Student: The target is a TfoX N-terminal domain-containing protein from an unclassified Brevundimonas.

Target sequence: MAWDPDFGDWVQDHLSGLGRFEIKRMFGGAGALKGGAMFAILSSDTIWLKADDALAAEMAEEGSVRFEYGPPEKRRTLPYWSVPSAAMDDPEQALEWARRAVEVAFRPKPPRKRSSRP

Starting minibinder: SEKKKAKKALKKFEKKLKKLKKRGGSESEKDIVRYDTMNYLQDIGATKYFDEAEDIYEKFFGNQ

The two are predicted to dock like this:
Amino acid sequence: MAWDPDFGDWVQDHLSGLGRFEIKRMFGGAGALKGGAMFAILSSDTIWLKADDALAAEMAEEGSVRFEYGPPEKRRTLPYWSVPSAAMDDPEQALEWARRAVEVAFRPKPPRKRSSRP
Amino acid sequence: SEKKKAKKALKKFEKKLKKLKKRGGSESEKDIVRYDTMNYLQDIGATKYFDEAEDIYEKFFGNQ
Repeated sequence: MAWDPDFGDWVQDHLSGLGRFEIKRMFGGAGALKGGAMFAILSSDTIWLKADDALAAEMAEEGSVRFEYGPPEKRRTLPYWSVPSAAMDDPEQALEWARRAVEVAFRPKPPRKRSSRP
Repeated sequence: SEKKKAKKALKKFEKKLKKLKKRGGSESEKDIVRYDTMNYLQDIGATKYFDEAEDIYEKFFGNQ
């Protein structure tokens, strides 16, 4: 799927309460970054917010789903969850979720083992 | 150090894409290569290399 710049413009406006952030293209979609830290995946007209366990649980209660990729026998996930649909209609709700996602993205993570998959 | 790791990851990314193009890899297989690479670059603080990764991907699968 080709990236739609109009969706990018909409996201910039919808989340403008965050202040300055960048949208960078990513392989047919985009990532949203604040201060160099990626806090969202922008794909399939959906905002996928980075979440820790607590935030993910709250998002799941609102009907959010986790980002999955790969074939079923090699299914993988990333810690990004679709923003609740109410937030797509209300910038103030979106900002509340997005501010938490930004905080998650800014937390230092332990180094991960490198992935070596054939 | 991040630059070295990022360049190495992009080389591996390119090799994997080349193999997928030769054998006609599925969209799901492409997704593994794309998102694993994206996640790795993010984890090491090398998101400035996303543009280069996009350019590499388009070299092999840049159809509309």

Tutor: All structures and binding outcomes here are computed predictions, not measurements.

Student: In D36E+D43A+E54Y, binder Asp36 originally bonds to target Tyr69 and Arg76, Asp43 pairs with target Lys109 and Arg112, and Glu54 hydrogen-bonds to target Phe27's backbone. How should this candidate rank against the start?

Tutor: Far below it in predicted binding. No reliable bound arrangement emerges, so there are no new contacts to read. Disturbing these polar links together may be too much.

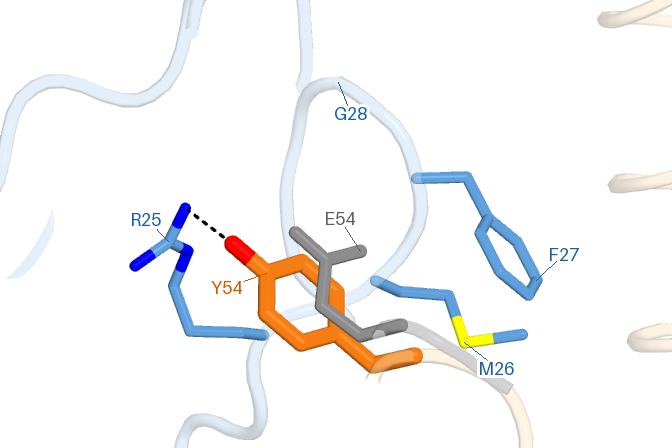
E54Y near target Arg25, Met26 and Phe27, with the old side chain gray, the new one orange and target residues blue. Dashes in these pictures mark polar contacts in a single prediction; a bond that most other predictions lack is treated as absent in the text.

Student: Binder Ile32 lies against target Tyr69, Gly70, Pro71 and Arg76. Arg34 touches target Phe27 and bonds to its backbone, while Asp55 has no lasting contact. Would binding be better or worse after I32V+R34A+D55A?

Tutor: Better, by prediction, making this the current lead. Val32 keeps only Arg76, Ala34 still touches Phe27, and binder Phe50 and Asp51 settle against target Leu33 and Lys24, respectively. Smaller side chains may let the helices seat better, but no single edit can take credit.

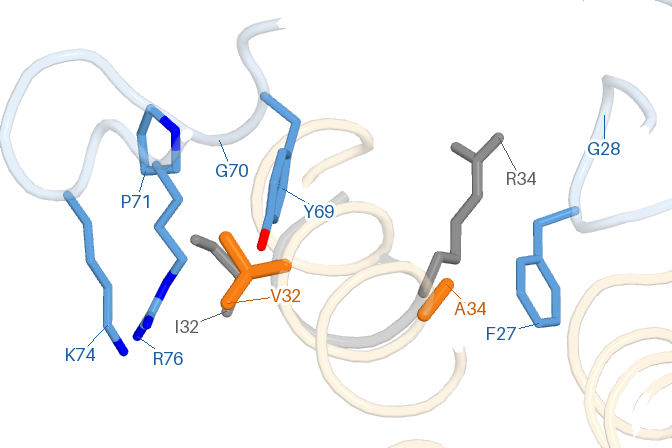
I32V and R34A with target Phe27, Tyr69, Pro71 and Arg76.

Student: Binder Asp31 grazes target Tyr69 and Gly70, and Asp51 forms a salt bridge with target Lys24. Hypothetically, would D31N+D51F make binding worse or better?

Tutor: Much worse, the predictions say. Asn31 grazes Tyr69, and Phe51 touches Lys24 but cannot pair with its charge. The binder shifts, pulling its Ser28 off target Gly70 and Pro71. The lost salt bridge plausibly contributes.

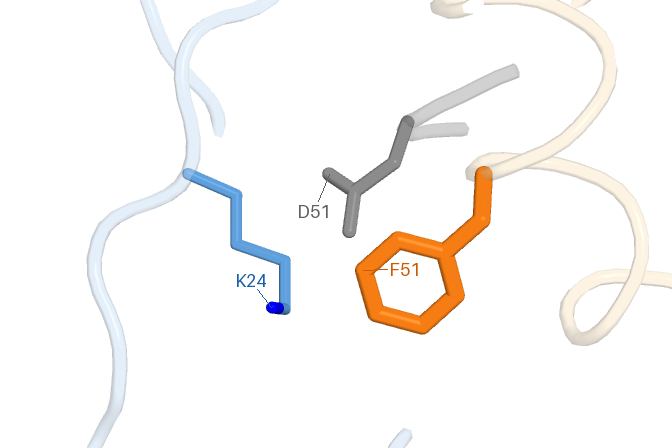
D51F beside target Lys24.

Student: Binder Lys4 has no regular target partner, and Gln42 hydrogen-bonds to target Tyr80. Does K4M+Q42N weaken or strengthen the association?

Tutor: It is predicted to strengthen it, and becomes the current lead. Met4 also lacks a partner, while Asn42 keeps the Tyr80 bond with a shorter side chain, perhaps a better fit. Binder Asp43 loses its bridge to target Lys109, suggesting that link is dispensable.

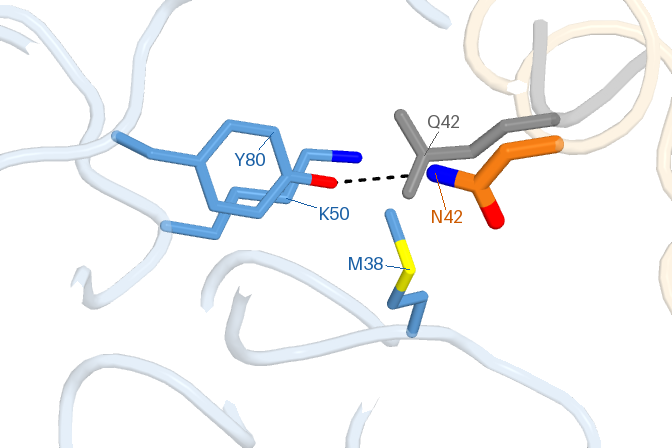
Q42N with target Met38, Lys50 and Tyr80.

Student: Binder Ser28 rests on target Gly70 and Pro71. Is binding impaired by S28A?

Tutor: No, predicted binding is preserved, and the current lead stays. Alanine rests on the same residues, so the hydroxyl seems unnecessary.

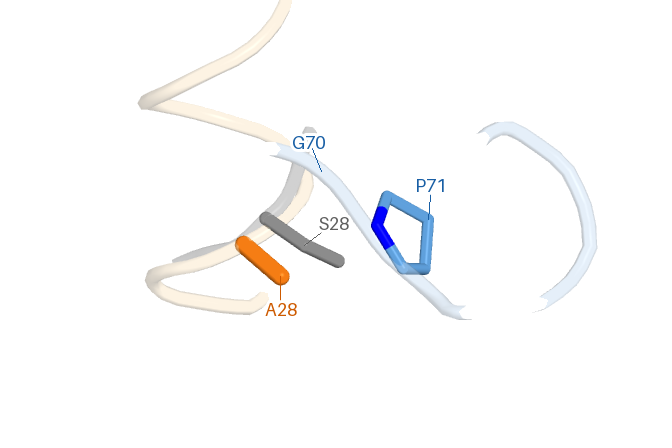
S28A beside target Gly70 and Pro71.

Student: Binder Lys8, in the first helix, makes no consistent target contact. Where should K8A rank?

Tutor: Level with the current lead in computed binding, so Lys8 stays. Alanine has no partner either, which probably explains the indifference.

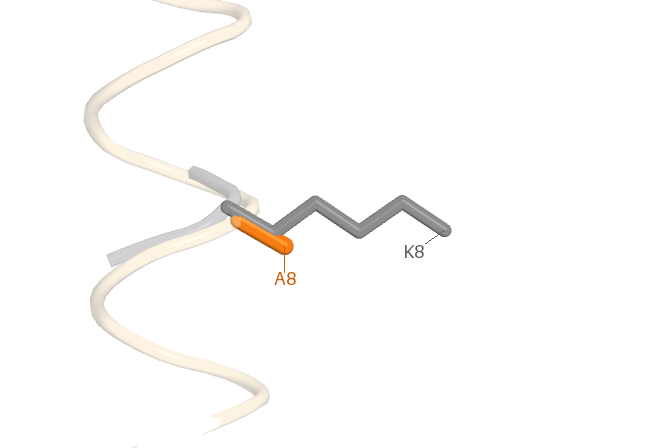
K8A, with no target residue close enough to draw.

Student: Binder Asn42 bonds to target Tyr80. Would binding be better or worse after the reversal N42Q?

Tutor: Worse, going by the prediction. Glutamine bonds to Tyr80 and also target Lys50, yet binder Thr47 loses its packing against target Leu33. The extra length may unsettle neighboring contacts. This isolates position 42 and supports asparagine as the source of the earlier gain.

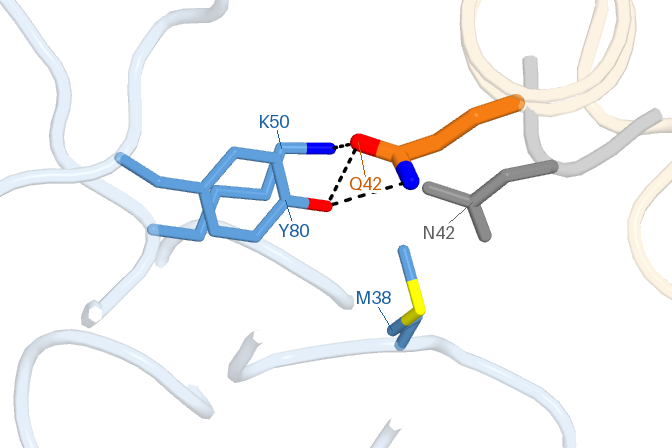
N42Q with target Met38, Lys50 and Tyr80.

Student: Binder Asp36 hydrogen-bonds to target Tyr69 and pairs with target Arg76, Asp43 now lacks a steady partner, and Ala53 touches target Phe27. Would D36V+D43S+A53G make binding worse or better?

Tutor: The predicted binding is worse. Val36 touches Tyr69 but makes neither polar link, Ser43 and Gly53 have no lasting contacts, and the binder shifts. Losing the aspartate could matter, as could putting flexible glycine in a helix.

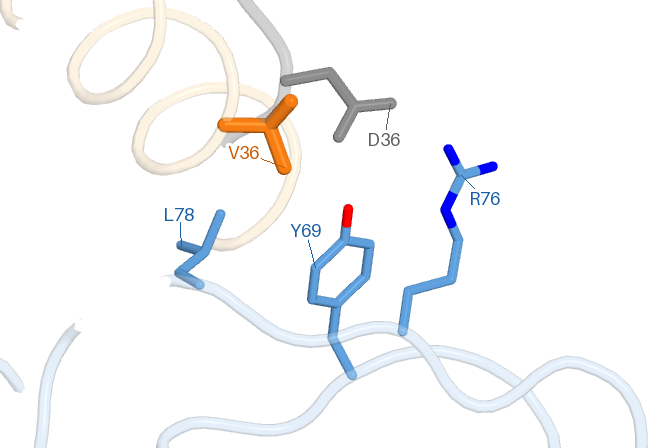
D36V with target Tyr69, Arg76 and Leu78.

Student: Binder Val32 leans on target Arg76. Does V32T weaken or strengthen the association?

Tutor: Neither, in the model, so valine stays. Threonine has a similar shape and keeps the contact, suggesting this spot tolerates some polarity.

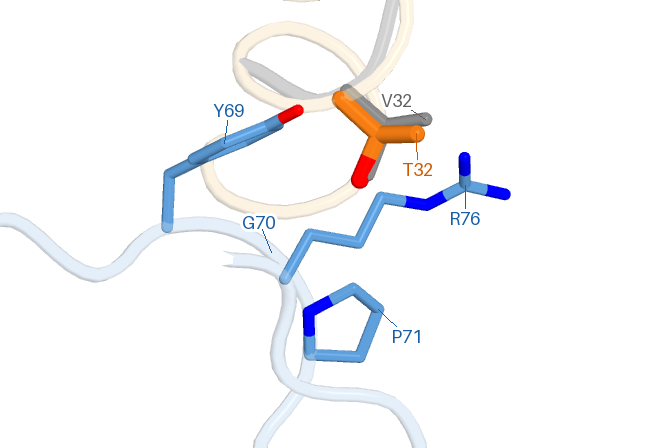
V32T with target Tyr69, Pro71 and Arg76.

Student: Is binding impaired if V32L changes that same Arg76 contact?

Tutor: No, it is expected to hold, leaving the current lead unchanged. Leucine reaches target Tyr69, Gly70, Pro71 and Lys74 as well as Arg76. Covering more of this loop apparently brings no net benefit.

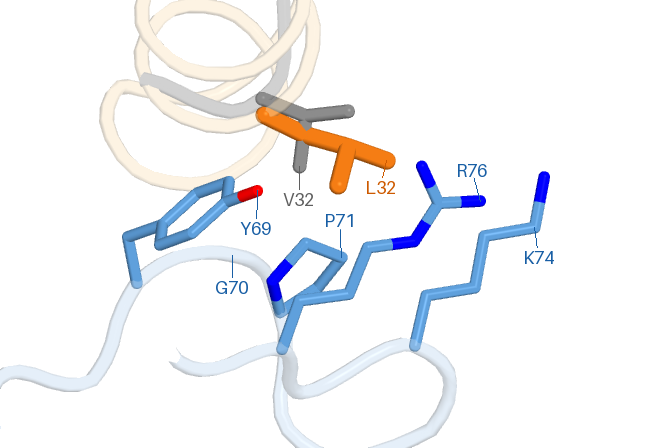
V32L with target Tyr69, Pro71, Lys74 and Arg76.

Student: Binder Ala34 touches target Phe27, and Asp36 holds target Tyr69 and Arg76. Glu54 lies along target Arg25 and Met26, pairing with Arg25 and bonding to Phe27's backbone. How should A34K+D36E+E54W rank?

Tutor: Far below the current lead in predicted binding. Lys34 still touches Phe27, but Glu36 only brushes Arg76, and Trp54 packs without the polar links. Binder Tyr57 also leaves Phe27. Position 36 keeps its charge yet loses its bonds, so length probably matters there.

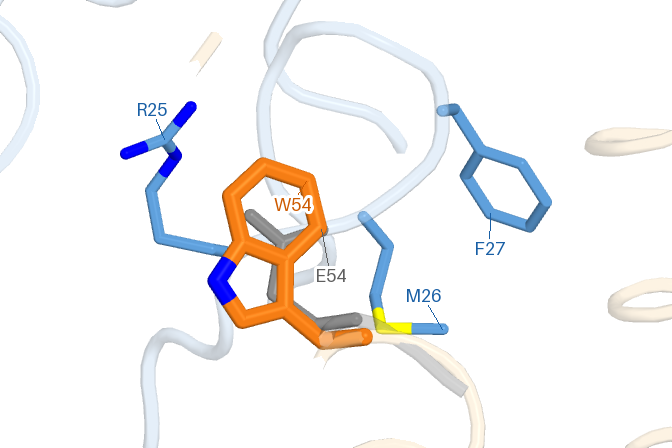
E54W beside target Arg25, Met26 and Phe27.

Student: Binder Asp31 skims target Tyr69 and Gly70, and Glu54 has those links to Arg25 and Phe27. Would binding be better or worse after D31Y+E54V?

Tutor: Worse, according to the model. Tyr31 meets target Phe27 and Val54 touches Met26 and Phe27, while binder Ala53 loses Phe27. The new packing seemingly cannot replace the glutamate's bonds, though the tyrosine may share the blame.

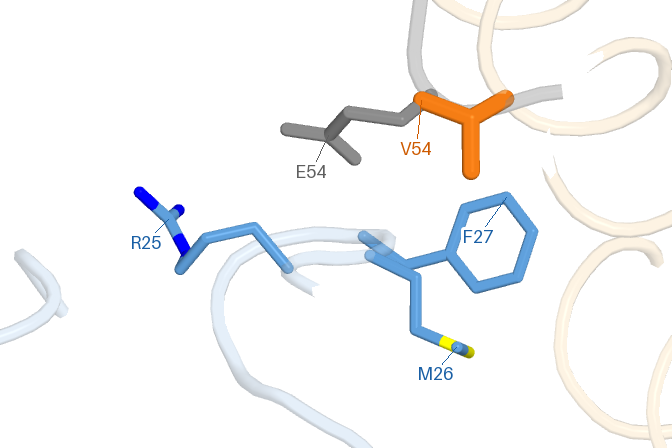
E54V beside target Arg25, Met26 and Phe27.

Student: D36Q+D43I+E54M replaces the binder's partnerless Asp43, along with Asp36 and Glu54, which pair with target Arg76 and Arg25. Hypothetically, is binding worse or better?

Tutor: It is predicted to be worse. Gln36 only grazes target Tyr69 and Arg76, Ile43 finds no partner, and Met54 lies along target Arg25, Met26 and Phe27 without bonding. Again, the missing polar links are a likely cause.

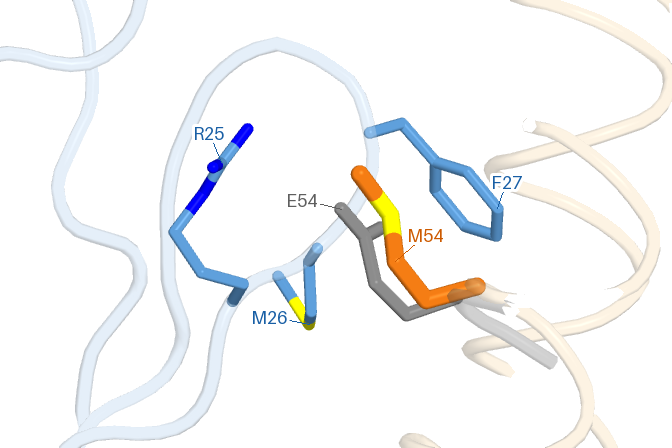
E54M beside target Arg25, Met26 and Phe27.

Student: Binder Val32 touches target Arg76, Asn39 touches target Leu78, and Asn42 bonds to target Tyr80. Does V32F+N39E+N42M weaken or strengthen the association?

Tutor: It greatly weakens the predicted association. Phe32 spreads over the target loop from Tyr69 to Arg76, and Glu39 keeps Leu78 while bonding to Tyr69. Met42 packs against target Met38 and Tyr80 but loses the hydrogen bond. That loss or the added bulk may outweigh the new contacts.

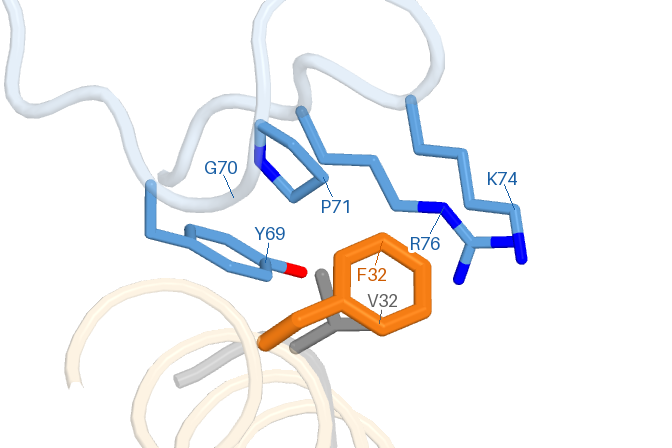
V32F with target Tyr69, Pro71, Lys74 and Arg76.

Student: Binder Ala53 touches target Phe27. Is binding impaired by A53M?

Tutor: Not at all; predicted binding is enhanced, and this becomes the current lead. Met53 reaches target Met26 as well as Phe27. Binder Tyr35 and Met38 also meet Phe27, although binder Phe13 leaves it. A flexible nonpolar side chain probably fills out this hydrophobic patch.

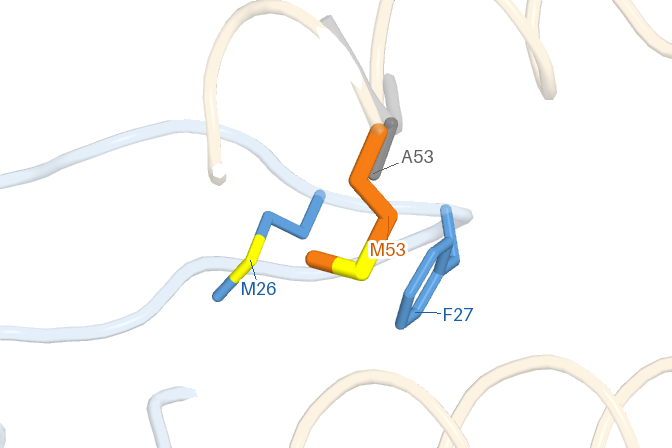
A53M beside target Met26 and Phe27.

Student: Binder Val32 touches target Arg76, Met53 covers target Met26 and Phe27, and Glu54 lies along Arg25 and Met26 while bonding to Phe27's backbone. How should V32I+M53P+E54K rank?

Tutor: Far below the current lead, as modelled. Ile32 covers more of its loop, but Pro53 scarcely reaches Phe27, and Lys54 keeps only Arg25, a like charge. Lost packing, repulsion and proline's strain on the helix could all contribute.

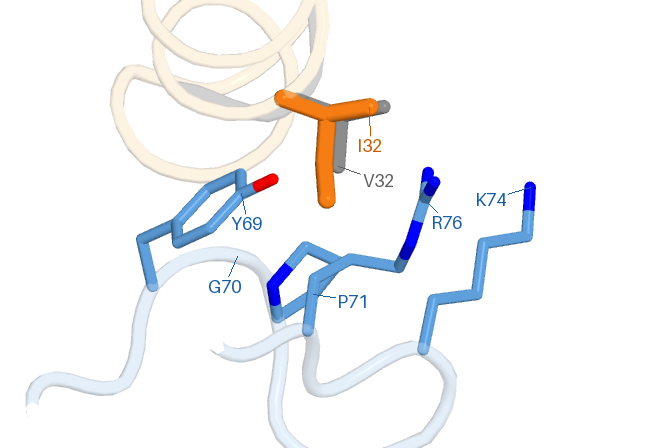
V32I with target Tyr69, Pro71, Lys74 and Arg76.

Student: Binder Val33, in the second helix, has no stable target contact. Would binding be better or worse after V33P?

Tutor: Better, in the prediction, so it becomes the current lead. Pro33 has no partner either, but binder Tyr35 and Met38 now reach target Ile41, and Asp36 packs against target Tyr69. Binder Met53 loses Phe27, and Glu54 loses Arg25. Proline may subtly reshape the helix, though the contacts do not settle why it helps.

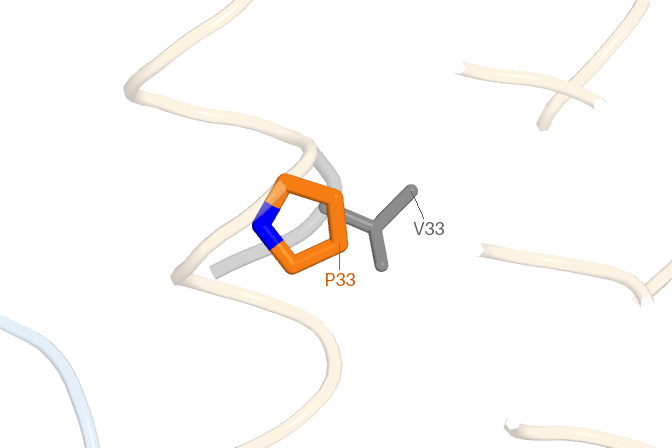
V33P, with no target residue close enough to draw.

Student: Binder Ser28 rests on target Gly70 and Pro71, and Ala34 on target Phe27. Asn42 touches target Met38, bonding to its backbone and to Tyr80. Would S28A+A34R+N42Q make binding worse or better?

Tutor: Far worse, by prediction. Ala28 and Arg34 keep those contacts, but Gln42 trades its partners for target Lys50. Binder Asp43 loses a bridge to that lysine, and Tyr35 leaves target Ile41. Earlier single edits make glutamine a likelier culprit than Ala28, and the arginine may add to the damage.

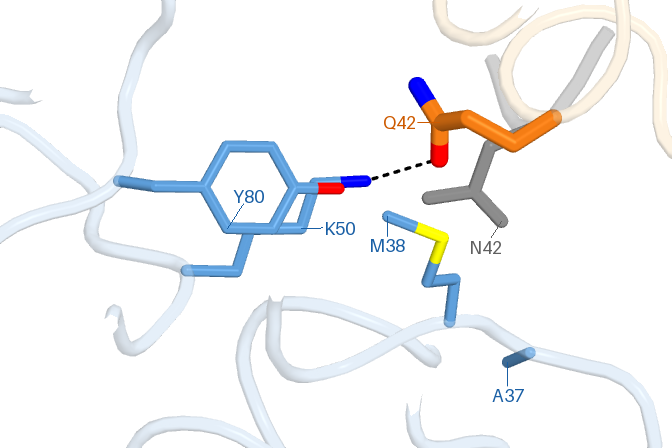
N42Q with target Ala37, Met38, Lys50 and Tyr80.

Student: Which design is best overall?

Tutor: The one carrying K4M+I32V+V33P+R34A+Q42N+A53M+D55A. Its predicted binding is far better than the start's, with a confidently modelled interface.

Final sequence: SEKMKAKKALKKFEKKLKKLKKRGGSESEKDVPAYDTMNYLNDIGATKYFDEMEAIYEKFFGNQ

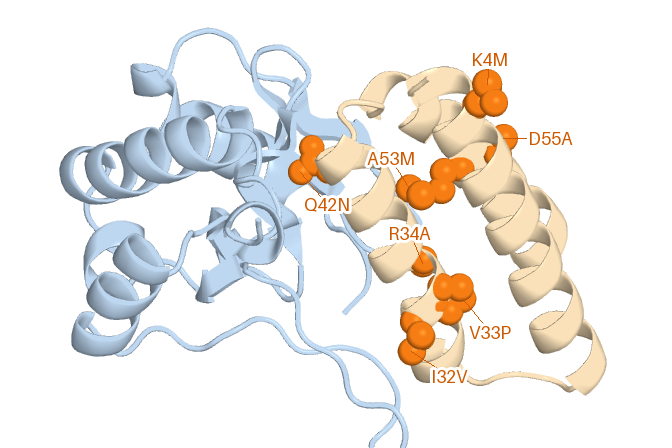
The final complex, with the target pale blue, the binder pale orange and side chains that differ from the start as orange spheres.

Student: What does this target want from a binder?

Tutor: The predictions favor nonpolar cover for target Met26, Phe27, Leu33, Met38 and Ile41, supplied by binder Ala34, Tyr35, Met38, Phe50, Met53 and Tyr57. Tyr35 also reaches target Phe67, Tyr69 and Leu78. Of these binder residues, only Met53 is supported by a single edit. Proline at binder position 33 is favored too, apparently indirectly.

Around that packing, they favor polar groups of the right length: binder Asn42 for target Tyr80 and the Met38 backbone, Asp36 for Tyr69 and Arg76, Asp51 for Lys24, and Glu54 for the Phe27 backbone. The case for those acids rests on combined edits. Binder positions 8, 28 and 32 tolerate modest changes.

They argue against lengthening Asn42, replacing those acids, putting glycine or proline at binder position 53, and adding bulk merely to touch more of the target.